Mutating a minibinder against a phage tail assembly chaperone

The starting design is a 66-residue minibinder that lays two helices against a mostly helical surface of its target, a phage tail assembly chaperone from Alcaligenaceae.

The target, possibly one domain of the full protein: MSKAIFKLQPSPTFTVPVEIPRHGEEPAKIKVTFKHKSRAELAEFTERAGQSNAEQDVALMREMIAGWEGPDMEFCDEAIQLLIQNYQGAVPALVQAYVAELMQARRKN

The starting binder: MSEEELEEIELVFQLFELQEKFLFREFRRSGGSGSAEELYRKLLREELRMMEEFLEEFLEELREEQ

Computed backbone of the complex, before any changes:
Amino acid sequence: MSKAIFKLQPSPTFTVPVEIPRHGEEPAKIKVTFKHKSRAELAEFTERAGQSNAEQDVALMREMIAGWEGPDMEFCDEAIQLLIQNYQGAVPALVQAYVAELMQARRKN
Amino acid sequence: MSEEELEEIELVFQLFELQEKFLFREFRRSGGSGSAEELYRKLLREELRMMEEFLEEFLEELREEQ
């Protein structure tokens, strides 16, 4: 019971499985820990991300993601860059997973 | 429709626009790659499923407000 504390601020992260597409192979399944954003923070983030270019992808991923499990490197800018460079579908798959979780949370609330 | 409801709907559409931005950017970059086409279709089908789910919820809410 003492571990079930009602927090007035939501948990700062949530973790979901994400499939990263690979050419000629089954998708790689990793666990991604995303950062919680309030409605106002999300609206501001989506507006900025909508106007961004590819050179900002690493920074945008760091704004969305706190960490991961499964890749052979620790979560860091270099590892994110390698993921994006080597797996063309990584960014859209990560964004879609984030949006899917946000849509799920909206429905249950 | 309340101001808060309008803001929520706008946010949902912004999220879908963000998804489409990254999908189209990847499609353009791939220039006809077979793996990129398969990725594009898979992610597009999932986006369409989410949009349909949202529309069903939205229409249900409108009916309840009448």
């Amino acid at each position: 019971m003492s571990k079930a504390i009602f927090k007035l601020q939501p948990s700062p992260t949530f973790t979901v499985p994400v499939e990263i597409p690979r050419h000629g192979e089954e998708p790689a399944k990793i666990k991604v820990t995303f950062k919680h954003k309030s409605r106002a923070e999300l609206a501001e983030f989506t507006e900025r991300a909508g106007q961004s270019n590819a050179e900002q992808d690493v920074a945008l991923m760091r704004e969305m993601i706190a960490g991961w499990e499964g890749p052979d490197m620790e979560f860091c800018d270099e590892a994110i860059q390698l993921l994006i460079q080597n797996y063309q579908g990584a960014v859209p798959a990560l964004v879609q997973a984030y949006v899917a979780e946000l849509m799920q949370a909206r429905r249950k609330n | 429709m309340s101001e808060e409801e309008l803001e929520e709907i706008e946010l949902v559409f912004q999220l879908f626009e963000l998804q489409e931005k990254f999908l189209f950017r990847e499609f353009r970059r791939s220039g006809g790659s077979g793996s990129a086409e398969e990725l594009y279709r898979k992610l597009l089908r999932e986006e369409l499923r989410m949009m349909e789910e949202f529309l069903e919820e939205f229409l249900e809410e409108l009916r309840e407000e009448q």

On the binder's first helix, Leu15 rests against target Leu42, Val99 and Leu102, while Phe22 meets target Val91, Pro92 and Val95. The second helix follows the target from Pro92 to Arg107, and glutamates on both helices pair with target Arg106. Every structure and binding effect here is a computed estimate, presumably reasonable but never measured. Each design is made from the best one so far, the baseline, and compared with it. Mutations always refer to the binder.

1. Binder Glu26 lies against target Gln88 and Pro92, and binder Leu43 against target Pro92 and Gln96. Tighter or looser binding after E26M and L43F? Much tighter, by prediction, and both mutations enter the baseline. Met26 keeps the same neighbors, while Phe43 adds target Ala93. Methionine probably suits the nonpolar proline ring better than a charged glutamate does, and phenylalanine may cover more surface than leucine. Since they arrive together, neither can claim the gain alone.

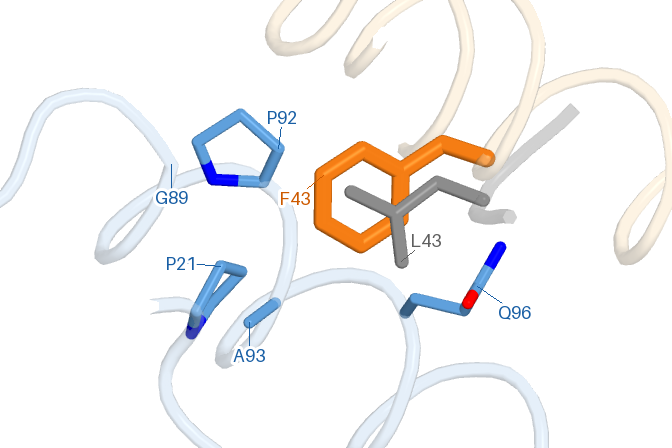
L43F, with the old side chain in gray, the new one in orange, and target Pro21, Gly89, Pro92, Ala93 and Gln96 in blue. Dashes in these pictures mark polar contacts in a single prediction; the discussion ignores those that don't recur across predictions.

2. Binder Glu7 only grazes target Arg39, and binder Glu17 leans on target Thr46. Do E7R and E17G help, hurt or make no difference? They are predicted to be neutral, and the baseline stays. Arg7 remains at the fringe and Gly17 has no lasting contact, which suggests that neither glutamate contributes much.

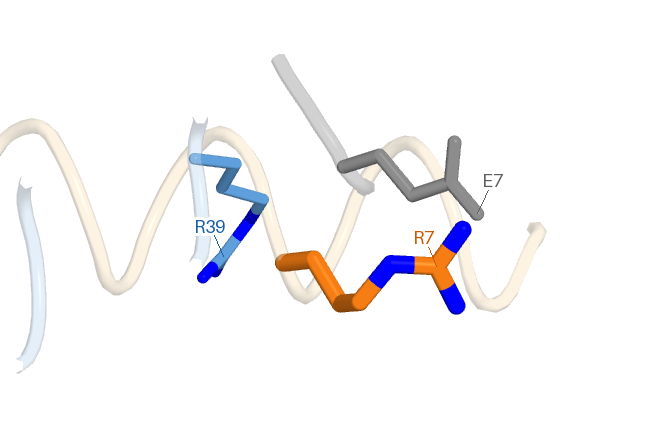
E7R beside target Arg39.

3. Binder Gln19 sits against target Gln96. Does Q19F damage the interface? Yes, predicted binding suffers. The ring reaches target Pro92 and Val95 as well as Gln96, but the backbone of binder Phe43 loses its hydrogen bond to that glutamine. The added bulk may disturb the way its neighbors fit.

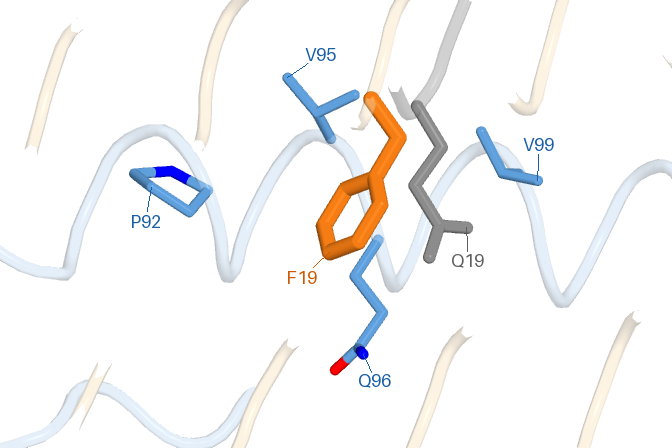
Q19F among target Pro92, Val95, Gln96 and Val99.

4. Binder Leu15 nestles among target Leu42, Val99, Leu102 and Met103. Is binding tighter or looser with L15F? Looser, as modelled. Phe15 picks up target Thr46 and Tyr98 but gives up Met103, and nearby contacts rearrange. Both side chains are hydrophobic, so the likely issue is shape, with a branched leucine fitting this patch better than a broad, flat ring.

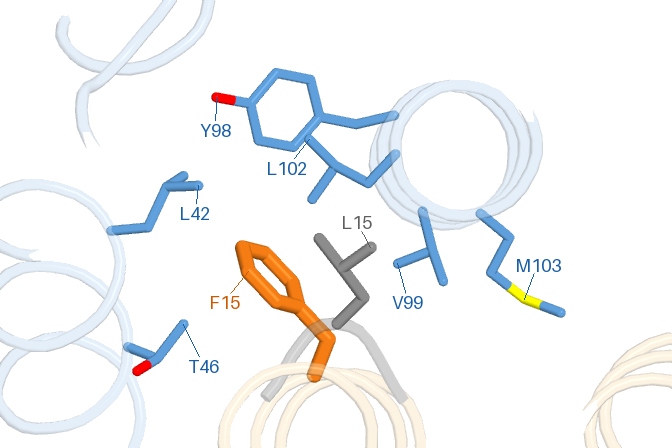
L15F with target Leu42, Thr46, Tyr98, Val99, Leu102 and Met103.

5. Binder Leu18 touches target Phe45, Thr46, Val95 and Tyr98, while binder Phe54 covers target Met103 and Arg106. How do L18R and F54V rate: helpful, harmful or neutral? Very harmful in the prediction, which no longer places the binder reliably. Arginine would bring a charge into a largely nonpolar cluster, and valine would shrink the cover over target Met103. Either or both could be responsible.

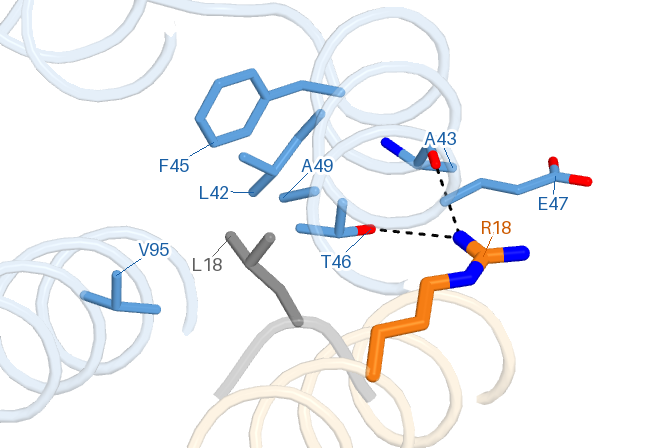
L18R and nearby target residues, including Phe45, Thr46, Ala49 and Val95.

6. Binder Leu15 and Leu18 lie one turn apart, together touching a hydrophobic stretch that includes target Leu42, Phe45, Val95 and Val99. Would L15K and L18S harm the interface? Yes, binding is expected to suffer badly. No trustworthy arrangement of the complex emerges, so there are no new contacts to read. A charged lysine and a small polar serine are presumably poor replacements for leucines that shield this surface from water.

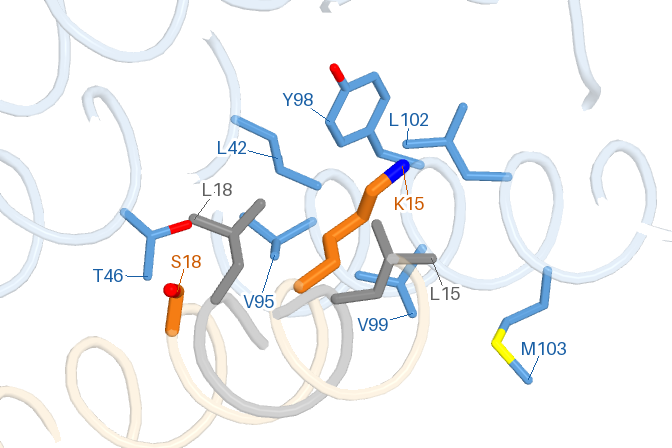
L15K and L18S, laid onto the baseline's pose, near target Leu42, Val95, Tyr98 and Val99.

7. Binder Glu10 forms a salt bridge with target Arg39. Tighter or looser after E10D? Neither, really, according to the prediction. Aspartate keeps the charge but is one carbon shorter, and it makes no persistent contact. The bridge seems to be worth little, as is common when water competes for both charges.

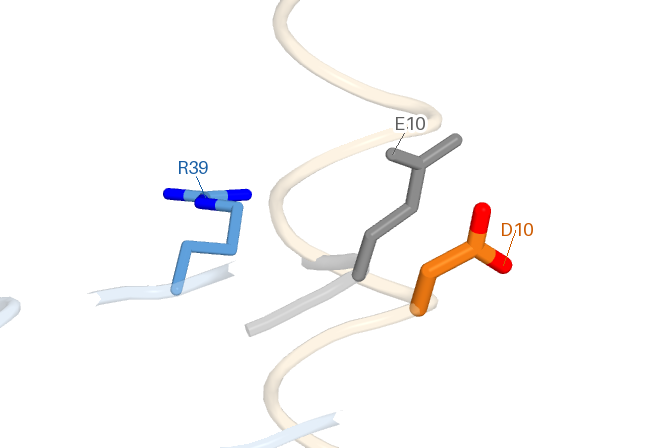
E10D next to target Arg39.

8. Binder Glu8 pairs with target Arg106, and binder Met50 rests on target Ala100. Do E8D and M50Q help, hurt or leave things level? Computed binding stays about level. Here the shorter acid keeps its salt bridge, while Gln50 just brushes target Gln96, Val99 and Ala100. The methionine contact may be minor, or a new bridge from binder Arg29 to target Asp57 may offset its loss.

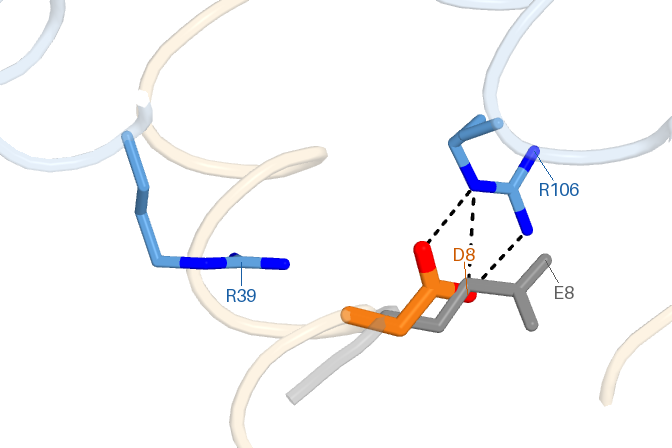
E8D with target Arg39 and Arg106.

9. Binder Phe43 spans target Pro92, Ala93 and Gln96. Can you tell whether F43A damages the interface? It does, with a large predicted loss. Ala43 scarcely reaches target Gln96, and binder Glu46 loses its contact with that residue too. This single mutation suggests that a substantial side chain matters here, although it does not reveal how much phenylalanine gains over the original leucine.

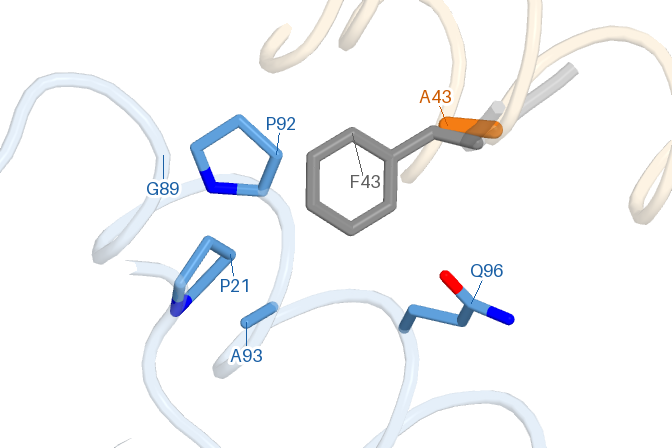
F43A opposite target Pro21, Gly89, Pro92, Ala93 and Gln96.

10. Binder Arg29 makes only glancing contact with target Ala54 and Ile84, while binder Phe54 lies on target Met103 and Arg106. Do R29P and F54Y tighten or loosen binding? They are predicted to loosen it. Tyr54 keeps both partners and Pro29 has no stable one, so the contacts explain little. Proline may distort the first helix, or the tyrosine hydroxyl may be awkward to accommodate.

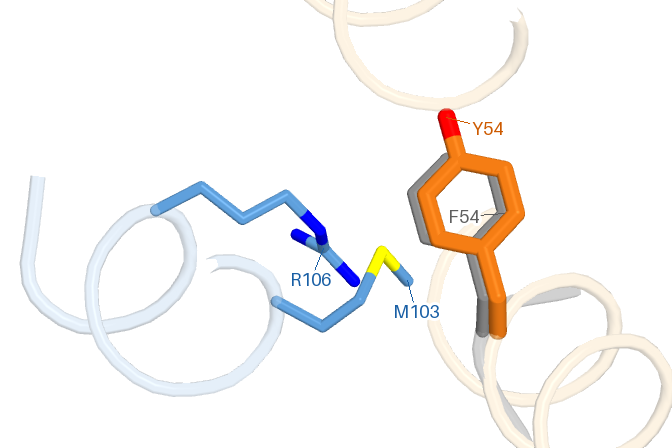
F54Y against target Met103 and Arg106.

11. Binder Gln14 touches target Ala43. Is Q14R helpful, harmful or neutral? Neutral, as computed. Arg14 skims target Ala43, Thr46 and Glu47 without forming a salt bridge to the glutamate. Simply placing opposite charges near each other appears to be too little to improve this interface.

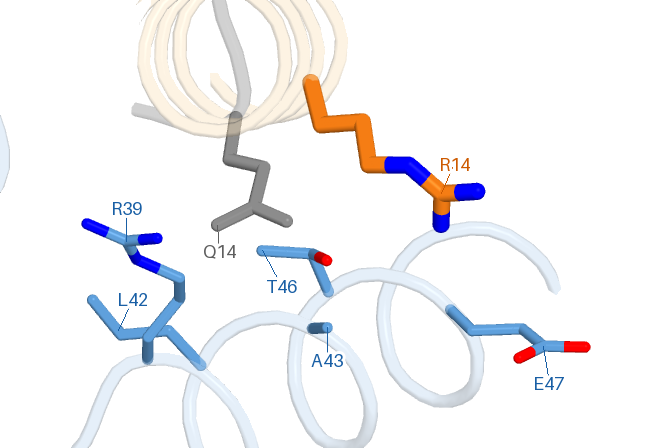
Q14R near target Arg39, Leu42, Ala43, Thr46 and Glu47.

12. Binder Phe16 contacts target Met103, and binder Glu57 bridges to target Arg106 and Arg107. Do F16R and E57R weaken the interface? Yes, predicted binding falls sharply, and the binder's placement becomes uncertain. One arginine would put a charge beside the methionine, and the other would face two like charges. Both are plausible causes, and this design cannot separate them.

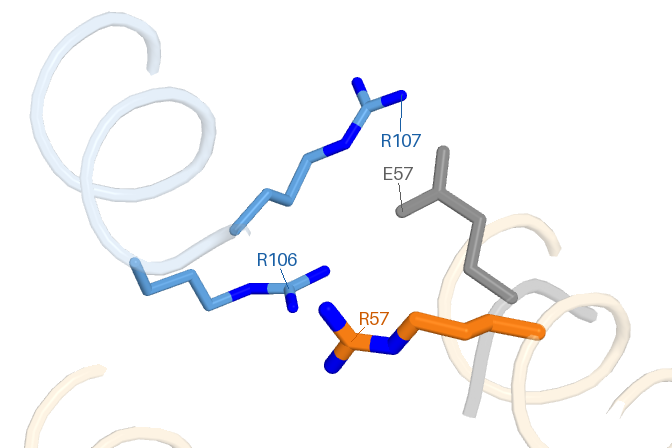
E57R, overlaid on the baseline's pose, with target Arg106 and Arg107.

13. Binder Glu17 lies alongside target Thr46. Tighter or looser with E17R? Neither, in the modelled complex. Arg17 finds no regular partner on the target. With glycine tolerated earlier and a reversed charge tolerated now, this position seems to have little say in binding.

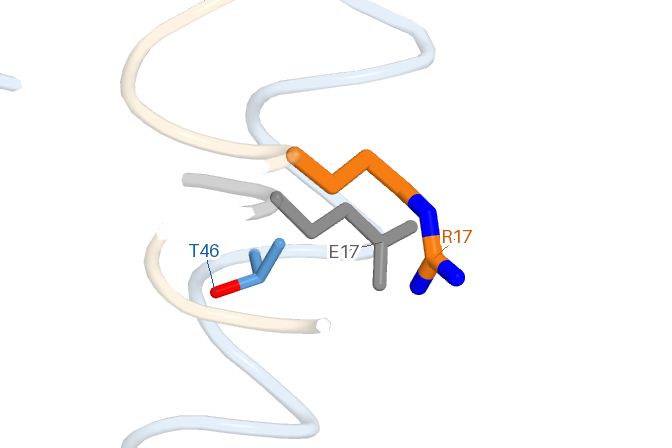
E17R beside target Thr46.

14. In the baseline, binder Leu11 makes only faint contact with target Arg39 and Leu42. Does L11G help, hurt or do neither? Neither, by prediction, so leucine stays. Gly11 is only marginally in touch with target Arg39 and Arg106. Removing the side chain probably costs little because it was making so little contact.

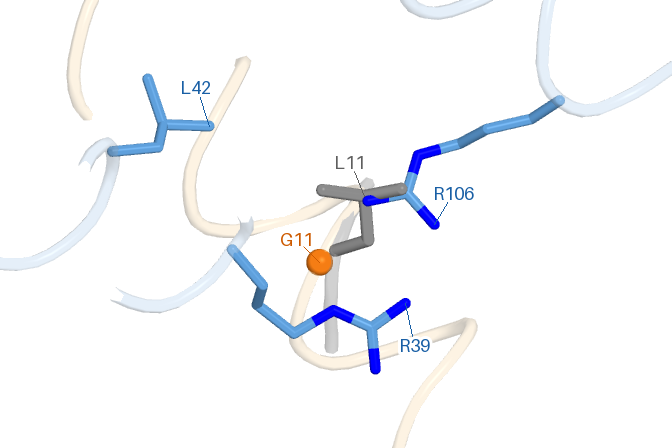
L11G with target Arg39, Leu42 and Arg106.

15. Binder Leu15 occupies the patch around target Leu42 and Val99, and binder Glu57 pairs with target Arg106 and Arg107. Would L15E and E57L damage the interface? Yes, the predicted loss is severe, with no dependable bound structure. Burying glutamate among hydrophobic residues is likely costly, and leucine cannot form salt bridges. How the loss divides between them is unknown.

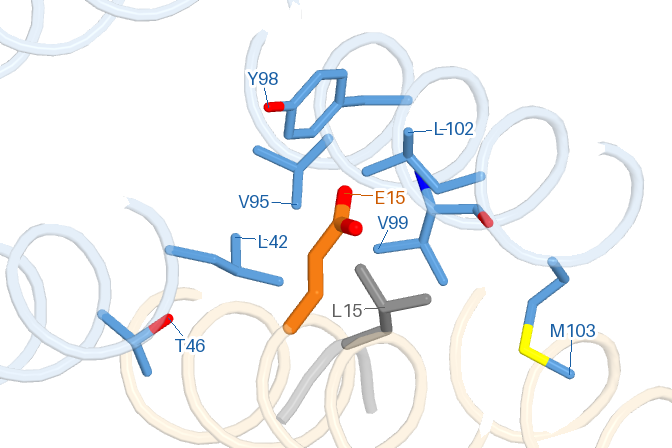
L15E, placed on the baseline's pose, among target Leu42, Val99, Leu102 and Met103.

16. Binder Leu11 sits just within reach of target Arg39 and Leu42. Tighter or looser after L11Y? Tighter, the prediction says, and L11Y joins the baseline. Tyr11 settles against both residues, and binder Gln14 gains a hydrogen bond to the backbone of target Ala43. The longer aromatic side chain probably closes a gap that leucine leaves open, which would also explain why glycine cost so little.

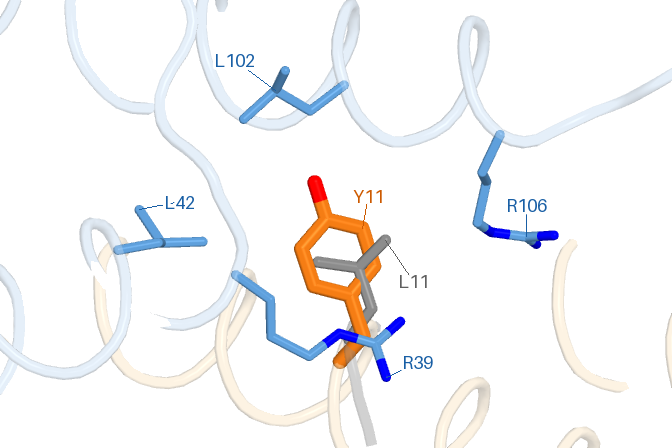
L11Y with target Arg39, Leu42, Leu102 and Arg106.

17. Binder Leu18 meets target Phe45, Thr46, Val95 and Tyr98, and binder Leu39 touches the target's loop residues Pro21 and Gln88. Are L18F and L39E a help, a hindrance or neutral? A hindrance to predicted binding. Phe18 trades target Tyr98 for Ala49 and Val99, while Glu39 keeps only target Pro21. Binder Glu17 and Lys21 both lose target Thr46, hinting that the ring nudges the helix, though the new charge could also contribute.

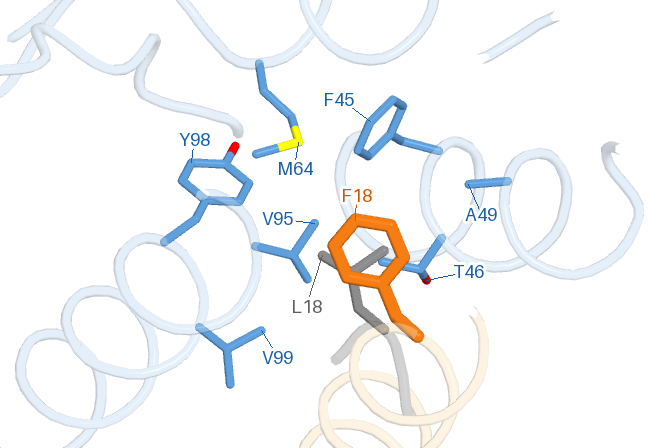
L18F among target Phe45, Thr46, Ala49, Val95, Tyr98 and Val99.

18. Binder Lys21 runs along target Thr46 and Gly50, and binder Leu39 rests on target Pro21 and Gln88. Does pairing K21Y with L39E harm the interface? No, binding is expected to hold about steady, and the baseline is unchanged. Tyr21 adds target Ala49, while Glu39 again loses target Gln88. That makes L18F the likelier cause of the previous loss, unless Tyr21 is masking a cost of L39E.

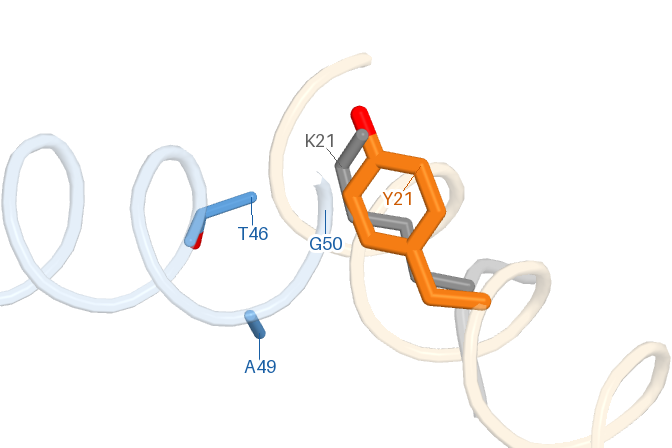
K21Y alongside target Thr46, Ala49 and Gly50.

The best overall is design 16, which carries L11Y, E26M and L43F. Its interface is modelled with confidence, and it is predicted to bind far better than the start.

Its sequence: MSEEELEEIEYVFQLFELQEKFLFRMFRRSGGSGSAEELYRKFLREELRMMEEFLEEFLEELREEQ

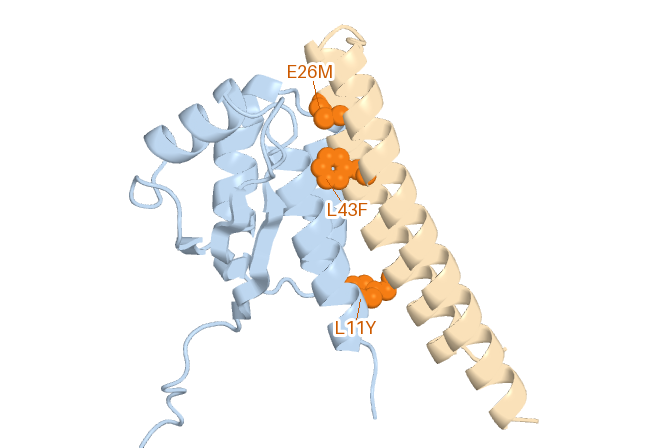
The whole final complex, with the target in pale blue, the binder in pale orange, and the side chains changed by L11Y, E26M and L43F as orange spheres.

For this target, the predictions favor well-fitted hydrophobic side chains along the surface formed by its Leu42, Phe45, Val95, Val99 and Met103. Leucine is the preferred choice among those tried at binder positions 15 and 18. Phenylalanine fares worse at 15 and probably at 18, and every design with a charged or polar residue at either fares far worse, though each carries two mutations.

Larger side chains are favored where there seems to be room: tyrosine at binder position 11 against target Arg39 and Leu42, and phenylalanine at 43, together with methionine at 26, around target Pro92. Binder Phe16 and Phe54 on target Met103 are worth keeping, as is the acidic binder Glu57 beside target Arg106 and Arg107, although that evidence comes only from paired mutations. Binder Phe22 and Arg25 make broad contacts but are untested, while positions 7, 10, 14 and 17 accept the changes tried.

The predictions argue against shrinking binder Phe43, adding a bulky ring at 19, or putting charge into the hydrophobic center. More tentatively, they also disfavor proline at binder position 29 and a positive charge at 57.